# An antibody Fv against Armadillo repeat-containing protein 1

An aspartate in a short loop between helices marked this site on Armadillo repeat-containing protein 1. It formed a salt bridge to the starting antibody Fv, while the surrounding helices offered a mixture of nonpolar and polar side chains.

Target sequence: MNSSTSTMSEEPDALSVVNQLRDLAADPLNRRAIVQDQGCLPGLILFMDHPNPPVVHSALLALRYLAECRANREKMKGELGMMLSLQNVIQNLGEIYVKRLC

Starting Fv: VH: QVQLKQSGAELVRPGASVKLSCKASGYTSTINNINWLKKRPGQGLEWIARINPDTGEAYYNENFKDKATLTAEKSSSNVYMQLSSLTSEDSAVYFCARTDFTYSGGIITSSMVWGTGTTVTVSS VL: DIVMTQSQKFMSTSGGDRVSITCKTSQNSTYTVAWFQQKPGQSPKLLIYSGSTRHTGVSDRFTGSGSGTEFIFTISYAQSEDLADYFCHQSYQGISTFGAGTKLELK

The predicted pose of the binder on its target:
């Protein structure tokens, strides 16, 4: 029996979370709600920079699903623009990753 | 907290139509979908359809597309399901249910609020 | 549509025992499976969503496990208030389906 199981085995990993978001976004009627949630869209955008390729793949697919709802496009464009602007500021002043705008 | 109030029991004749209501109360600023489900004694739950009450856009189980029609009245926070061409197979308890979810703290949290159910009895 | 099969129509408990209910799906449903409880005359209650995540306020006696096409719902210490119908559920691309249900009864 492995009694020293790491704490990481009890926490959701990025792949599980992004796959849940992808599967939620696959439902056309969830797409507005996902973008209206304060955390979902910023989280998906941050997952695009994740070092694990399957996480990036699922995040991109989720974002593609969300963009199929035309009402989401302006908010999605604004959120992505804000993330790119934060990245540029960090590069100009030194590099620190802004974790999920937290 | 959001609550869902469903209309009262219905006794109807075969071939008739009935319109069931589901009223959301409590404030919410998010877009939330309302599901309709059917429960017959000794059988499992069946998902009928889902509607976005803000847009009126709805998705239907293929088995119910000719039976059920969902509409929403945004000003009163009501969602309706009309069942047409009723038969004895339509006798059941019908539930509405609202789902919400959020991503926070690195996890997805889902919640569900159920109406109390409306019994429909189709008798000759 | 994704078919959900609960092969056990009935399960029995003497109280205090472990009860496990199986649900098989016709397609990979790892991130979409949920488990509901329904007592006679009551609305259904969400217990587990996304395969293994407990809904808020649900006892840790209830667990969901499995991946791919096979999922298990477990009550680790069955009590009289757990006598109910249990259903697996999934939603994919806008379409929801349920298993036929498993009734938990006293021996």
């Amino acid at each position: 029996m492995n009694s020293s199981t790491s704490t990481m085995s009890e926490e959701p990993d990025a792949l599980s979370v992004v796959n849940q978001l992808r599967d939620l976004a696959a439902d056309p009627l969830n797409r507005r709600a996902i973008v209206q949630d304060q955390g979902c869209l910023p989280g998906l955008i941050l997952f695009m920079d994740h070092p694990n390729p399957p996480v990036v793949h699922s995040a991109l697919l989720a974002l593609r699903y969300l963009a199929e709802c035309r009402a989401n496009r302006e908010k999605m464009k604004g959120e992505l623009g804000m993330m790119l602007s934060l990245q540029n500021v960090i590069q100009n002043l030194g590099e620190i990753y802004v974790k999920r705008l937290c | 907290q959001v609550q869902l109030k469903q209309s009262g029991a219905e006794l109807v004749r075969p071939g008739a139509s009935v319109k069931l209501s589901c009223k959301a109360s409590g404030y919410t600023s998010t877009i939330n979908n309302i599901n309709w489900l059917k429960k017959r004694p000794g059988q499992g739950l069946e998902w009928i359809a889902r509607i976005n009450p803000d847009t009126g856009e709805a998705y239907y189980n293929e088995n119910f597309k000719d039976k059920a029609t969902l509409t929403a009245e945004k000003s009163s926070s009501n969602v309706y399901m009309q069942l047409s061409s009723l038969t004895s197979e339509d006798s059941a308890v019908y539930f509405c249910a609202r789902t919400d979810f959020t991503y926070s703290g690195g996890i997805i949290t889902s919640s569900m609020v159920w109406g109390t159910g409306t019994t429909v009895t189709v008798s000759s | 549509d994704i078919v959900m099969t609960q092969s056990q129509k009935f399960m029995s408990t003497s109280g205090g025992d472990r009860v496990s209910i199986t649900c098989k799906t016709s397609q990979n449903s790892t991130y979409t499976v949920a488990w509901f409880q329904q007592k006679p005359g009551q609305s259904p209650k969400l217990l587990i969503y996304s395969g293994s995540t407990r809904h808020t306020g649900v006892s840790d006696r209830f667990t969901g496990s499995g991946s791919g096409t096979e999922f298990i719902f477990t009550i680790s210490y069955a009590q009289s208030e757990d006598l109910a119908d249990y259903f697996c559920h999934q939603s994919y691309q806008g379409i929801s389906t349920f298993g036929a249900g498993t009734k938990l009864e006293l021996k």

All structures and effects on binding were computed, and none was measured. Residues are numbered sequentially along each chain, without an antibody numbering scheme.

Mutant 1. Next to the starting design, the light-chain Thr32Ile variant was predicted to bind far worse. Both side chains at this CDR-L1 position lay against target Asp23. The change probably cost so much because it placed pure hydrocarbon beside a carboxylate, where there had been a hydroxyl.

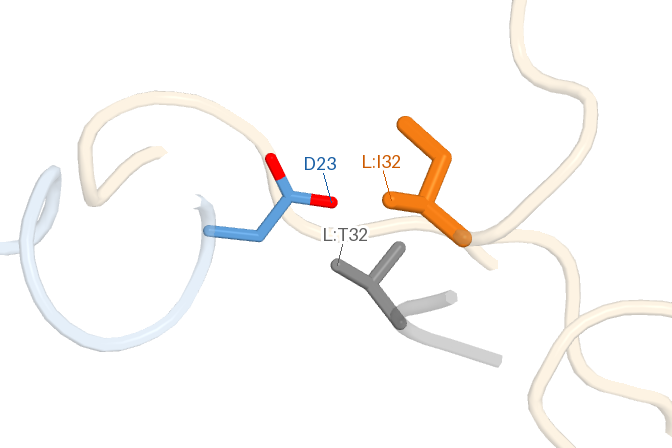
Light-chain Thr32Ile beside target Asp23, with the old side chain gray, the new one orange and target residues blue. Here and below, any dashes link polar atoms that lie close in one sampled model; the text counts only contacts that most of the models share.

Mutant 2. In this Fv, light-chain Ser50Asp greatly reduced predicted binding. The CDR-L2 serine had touched target Gln20 and hydrogen-bonded to it, whereas the aspartate variant could not be placed reliably. A charge may have been hard to accommodate at this close, neutral contact.

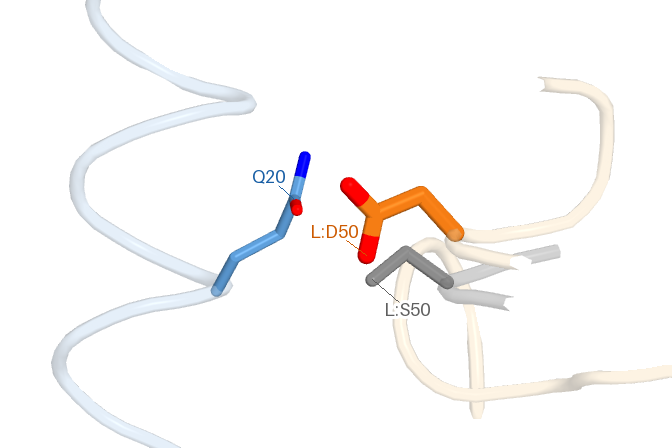
Light-chain Ser50Asp, superimposed on the earlier design's pose, near target Gln20.

Mutant 3. Swapped into the starting design, the heavy-chain Ile31Glu change impaired modelled binding. The CDR-H1 isoleucine had only grazed target Ala33, and the glutamate rested against both Ala33 and Gln36. It gained no salt bridge, however, so the added contact may not have repaid the cost of drawing a charge out of water.

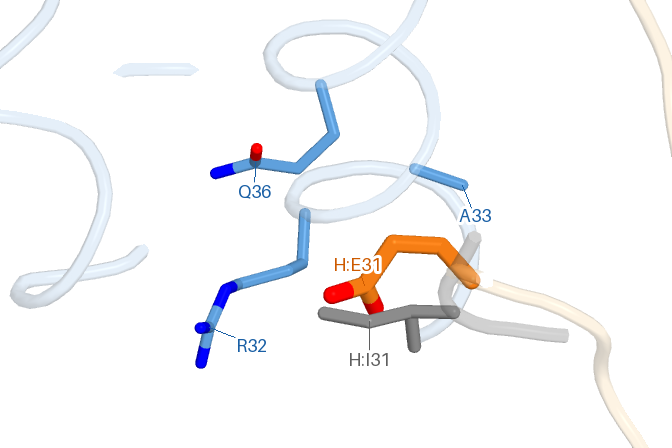
Heavy-chain Ile31Glu with target Arg32, Ala33 and Gln36.

Mutant 4. Heavy-chain Tyr103Glu left the starting design the better predicted binder by a wide margin. The CDR-H3 tyrosine had covered target Val17, Gly39 and Cys40, and no dependable arrangement emerged for glutamate. This largely nonpolar patch presumably suited a broad ring much better than a carboxylate.

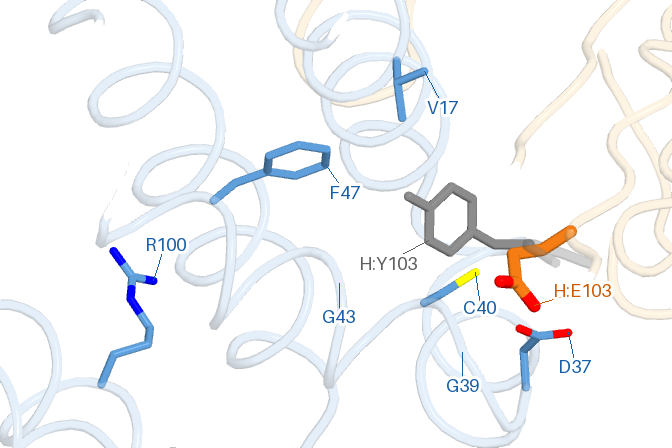
Heavy-chain Tyr103Glu among target residues including Val17, Gly39, Cys40 and Phe47.

Mutant 5. For the Fv carrying heavy-chain Phe101Arg, computed association was on par with the starting design. Phenylalanine in CDR-H3 had met target Leu24, Asn30 and Ile34, while arginine kept only Leu24. Its methylene groups may have substituted for the ring there, and the other contacts appeared dispensable. Phenylalanine was retained.

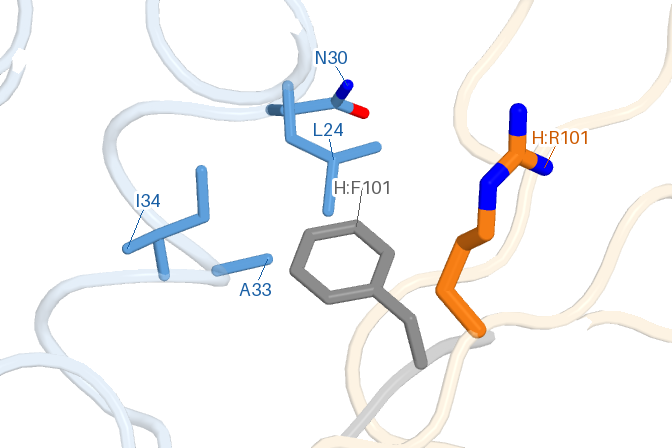
Heavy-chain Phe101Arg with target Leu24, Asn30, Ala33 and Ile34.

Mutant 6. Compared with the starting design, the heavy-chain Tyr59Met variant was predicted to bind better. The CDR-H2 tyrosine had lain across target Pro28 and Leu29, and methionine touched only Leu29 in this model. A flexible nonpolar chain may have fitted the leucine more comfortably, although the contacts alone did not explain the gain. This mutant became the best design so far.

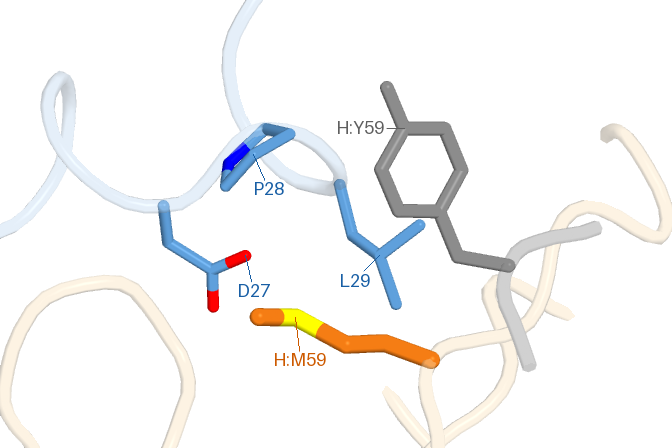
Heavy-chain Tyr59Met beside target Asp27, Pro28 and Leu29.

Mutant 7. In that Fv, heavy-chain Thr55Tyr boosted predicted binding. The CDR-H2 threonine had made no consistent contact, but tyrosine reached target Arg32 and Ala33. Elsewhere, heavy-chain Glu57 gained a salt bridge to target Arg32, and light-chain Tyr92 settled against target Asp23. The ring probably helped by extending the interface, perhaps also steadying the arginine. The change was carried forward with Tyr59Met.

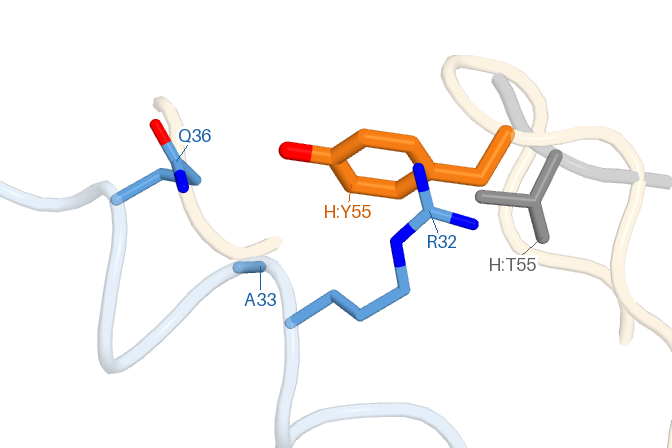
Heavy-chain Thr55Tyr with target Arg32, Ala33 and Gln36.

Mutant 8. Introduced into the best design so far, light-chain Ser50Thr did not appreciably alter modelled binding. Threonine stayed against target Gln20 without the serine's hydrogen bond, and the bridge from heavy-chain Glu57 to target Arg32 also disappeared. Neither bond therefore seemed essential. Serine was kept.

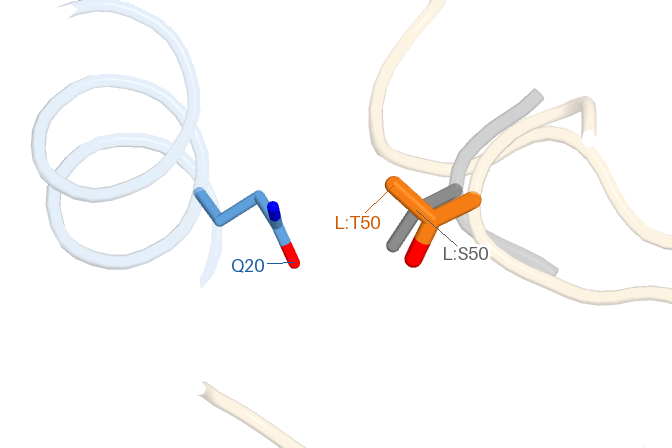
Light-chain Ser50Thr beside target Gln20.

Mutant 9. With heavy-chain Tyr103Phe, the best design so far was matched in predicted binding. Tyrosine by now contacted target Leu21, Gly39 and Cys40, and phenylalanine added Val17 and Gly43. The ring, more than its hydroxyl, appeared to be what this patch required. The extra contacts brought no advantage, and tyrosine stayed.

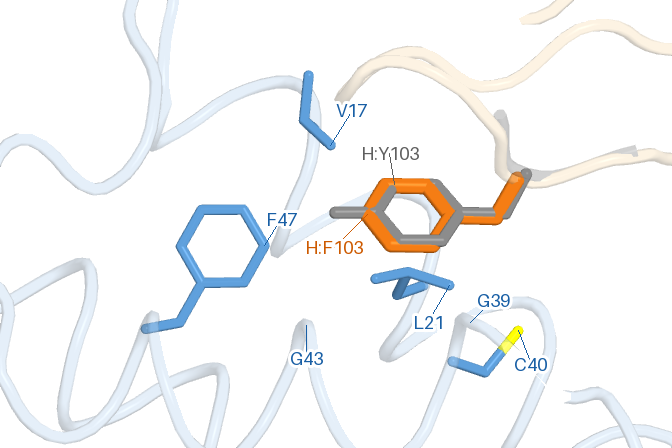
Heavy-chain Tyr103Phe among target Val17, Leu21, Gly39, Cys40, Gly43 and Phe47.

Mutant 10. For the Fv carrying heavy-chain Thr30Asn, expected association was level with the best design so far. Both CDR-H1 residues hydrogen-bonded to target Asp37, suggesting that either small polar group could serve. Heavy-chain Ile31 also gained contact with target Asn30, but the change was not adopted.

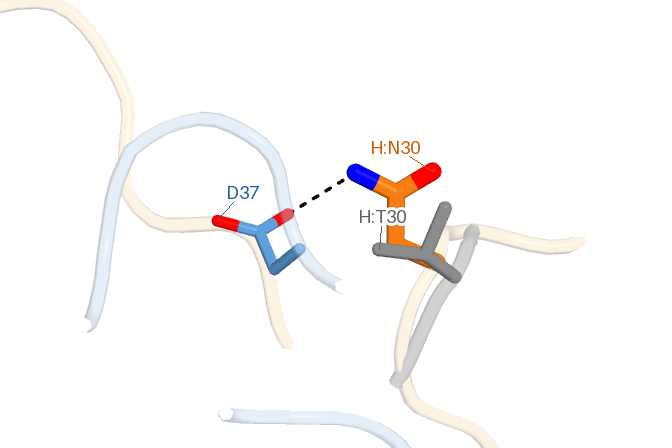
Heavy-chain Thr30Asn beside target Asp37.

Mutant 11. Next to the best design so far, the heavy-chain Ile51Trp variant was predicted to bind about equally well. Either CDR-H2 residue merely brushed target Leu29, so the added bulk apparently lay outside the interface. Isoleucine remained.

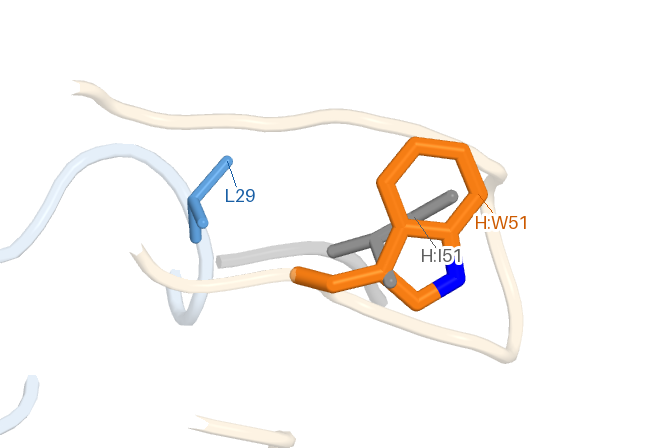
Heavy-chain Ile51Trp near target Leu29.

Mutant 12. In the best design so far, heavy-chain Phe101Trp did not appreciably alter predicted binding. Phenylalanine by now rested only on target Leu24, as did tryptophan. Since arginine had also been tolerated, the position seemed to accept various large side chains. Phenylalanine was kept.

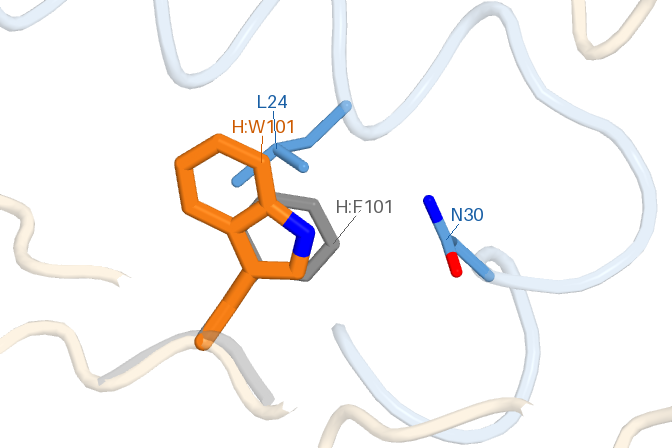
Heavy-chain Phe101Trp with target Leu24 and Asn30.

Mutant 13. Swapped into the best design so far, heavy-chain Arg50Glu severely impaired computed binding. The CDR-H2 arginine had paired with the loop aspartate, target Asp27, and leaned on Leu29. The glutamate variant had no well-defined bound position. Reversing the charge most likely replaced a salt bridge with repulsion.

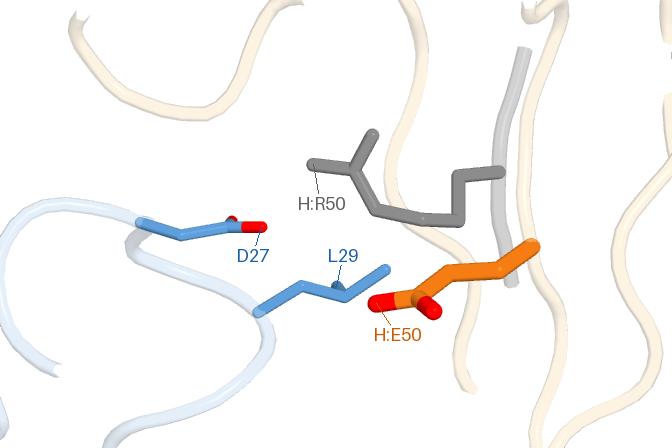
Heavy-chain Arg50Glu, superimposed on the earlier design's pose, with target Asp27 and Leu29.

Mutant 14. With light-chain Tyr92Arg, the best design so far was equalled in predicted binding. The CDR-L3 tyrosine had rested on target Asp23, whereas arginine found no lasting partner despite its complementary charge. Tyrosine was retained, although its contact seemed to contribute little.

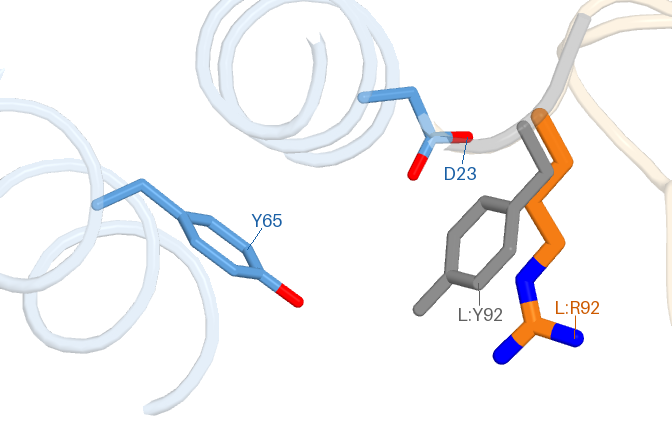
Light-chain Tyr92Arg with target Asp23 and Tyr65.

Mutant 15. For the Fv carrying heavy-chain Tyr55Trp, modelled association was on par with the best design so far. Tryptophan preserved the contacts with target Arg32 and Ala33 and also reached Gln36. A single ring apparently covered the useful surface, and tyrosine stayed.

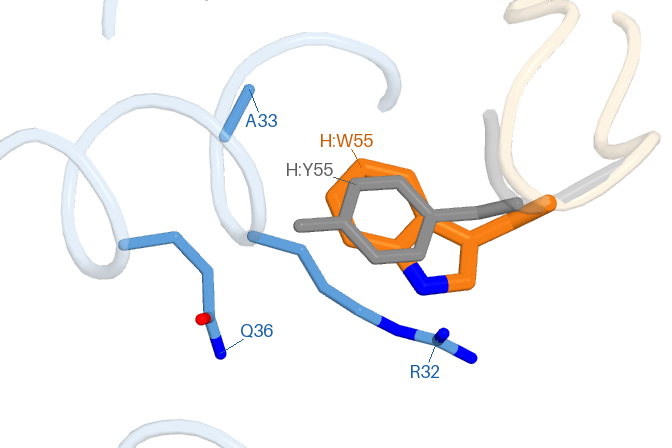
Heavy-chain Tyr55Trp with target Arg32, Ala33 and Gln36.

Mutant 16. Next to the best design so far, the light-chain Gly94Ala variant was predicted to bind far worse. Both CDR-L3 residues only skimmed target Asp27, so the local contacts did not explain the loss. Elsewhere, heavy-chain Met59 lost a contact it had acquired with target Pro28 and light-chain Ser50 lost its hydrogen bond to target Gln20, while heavy-chain Ile31 gained contact with target Asn30. The loop may have needed glycine's small size or backbone freedom.

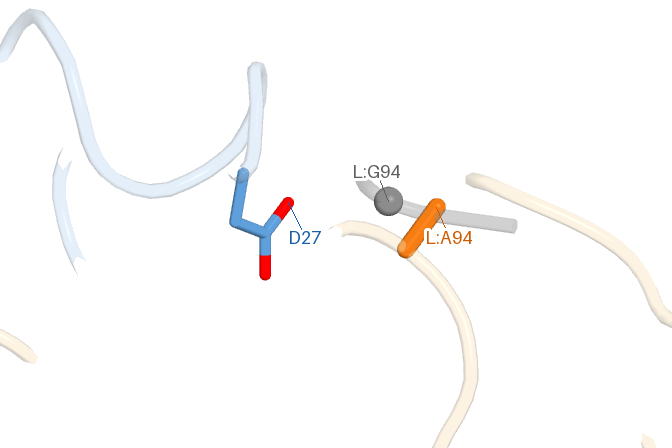
Light-chain Gly94Ala near target Asp27.

Mutant 17. In the best design so far, heavy-chain Ala58Tyr left expected binding about the same. Neither CDR-H2 residue did more than graze target Leu29. Heavy-chain Asn52 and Glu57 gained contact with that leucine without evident benefit, and alanine remained.

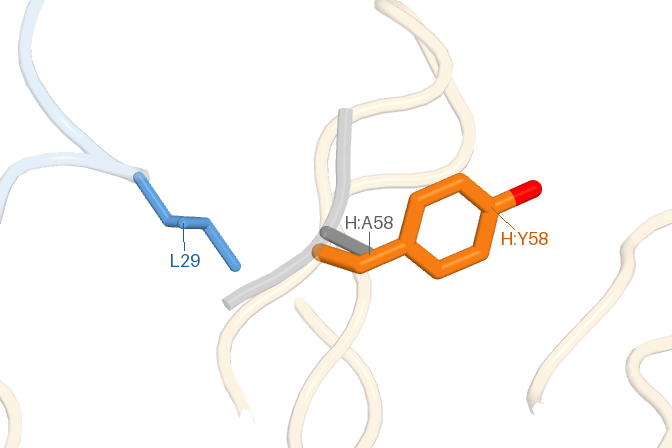
Heavy-chain Ala58Tyr near target Leu29.

Mutant 18. Placed in the best design so far, heavy-chain Gly106Asn did not shift predicted binding. Both CDR-H3 residues made only glancing contact with target Pro12 and Val17, suggesting room for a side chain but little for it to do. Glycine was kept.

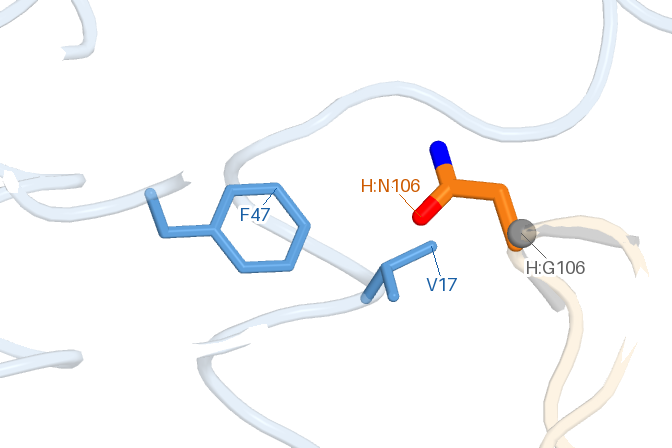
Heavy-chain Gly106Asn with target Val17 and Phe47.

The best design overall carried heavy-chain Thr55Tyr/Tyr59Met. It was predicted to bind far better than the start, with a confidently modelled interface.

Final Fv: VH: QVQLKQSGAELVRPGASVKLSCKASGYTSTINNINWLKKRPGQGLEWIARINPDYGEAMYNENFKDKATLTAEKSSSNVYMQLSSLTSEDSAVYFCARTDFTYSGGIITSSMVWGTGTTVTVSS VL: DIVMTQSQKFMSTSGGDRVSITCKTSQNSTYTVAWFQQKPGQSPKLLIYSGSTRHTGVSDRFTGSGSGTEFIFTISYAQSEDLADYFCHQSYQGISTFGAGTKLELK

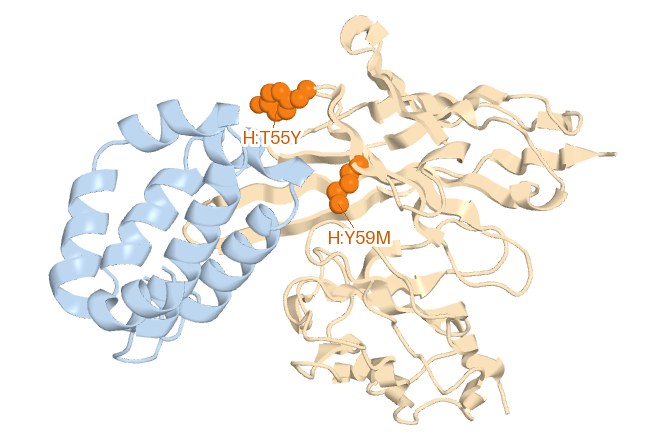
The final complex, with the target pale blue, the Fv pale orange and the side chains of heavy-chain Thr55Tyr/Tyr59Met as orange spheres.

The predictions favored heavy-chain Arg50 opposite target Asp27, an aromatic ring at heavy-chain 103 over target Gly39 and Cys40, another at heavy-chain 55 against target Arg32 and Ala33, and methionine at heavy-chain 59 beside target Leu29. Heavy-chain 101 accepted several large side chains against target Leu24. In the light chain, the predictions favored threonine at 32, a small hydroxyl-bearing residue at 50 and glycine at 94. They disfavored acidic residues at heavy-chain 31, 50 and 103 and light-chain 50, isoleucine at light-chain 32, and even a methyl group at light-chain 94.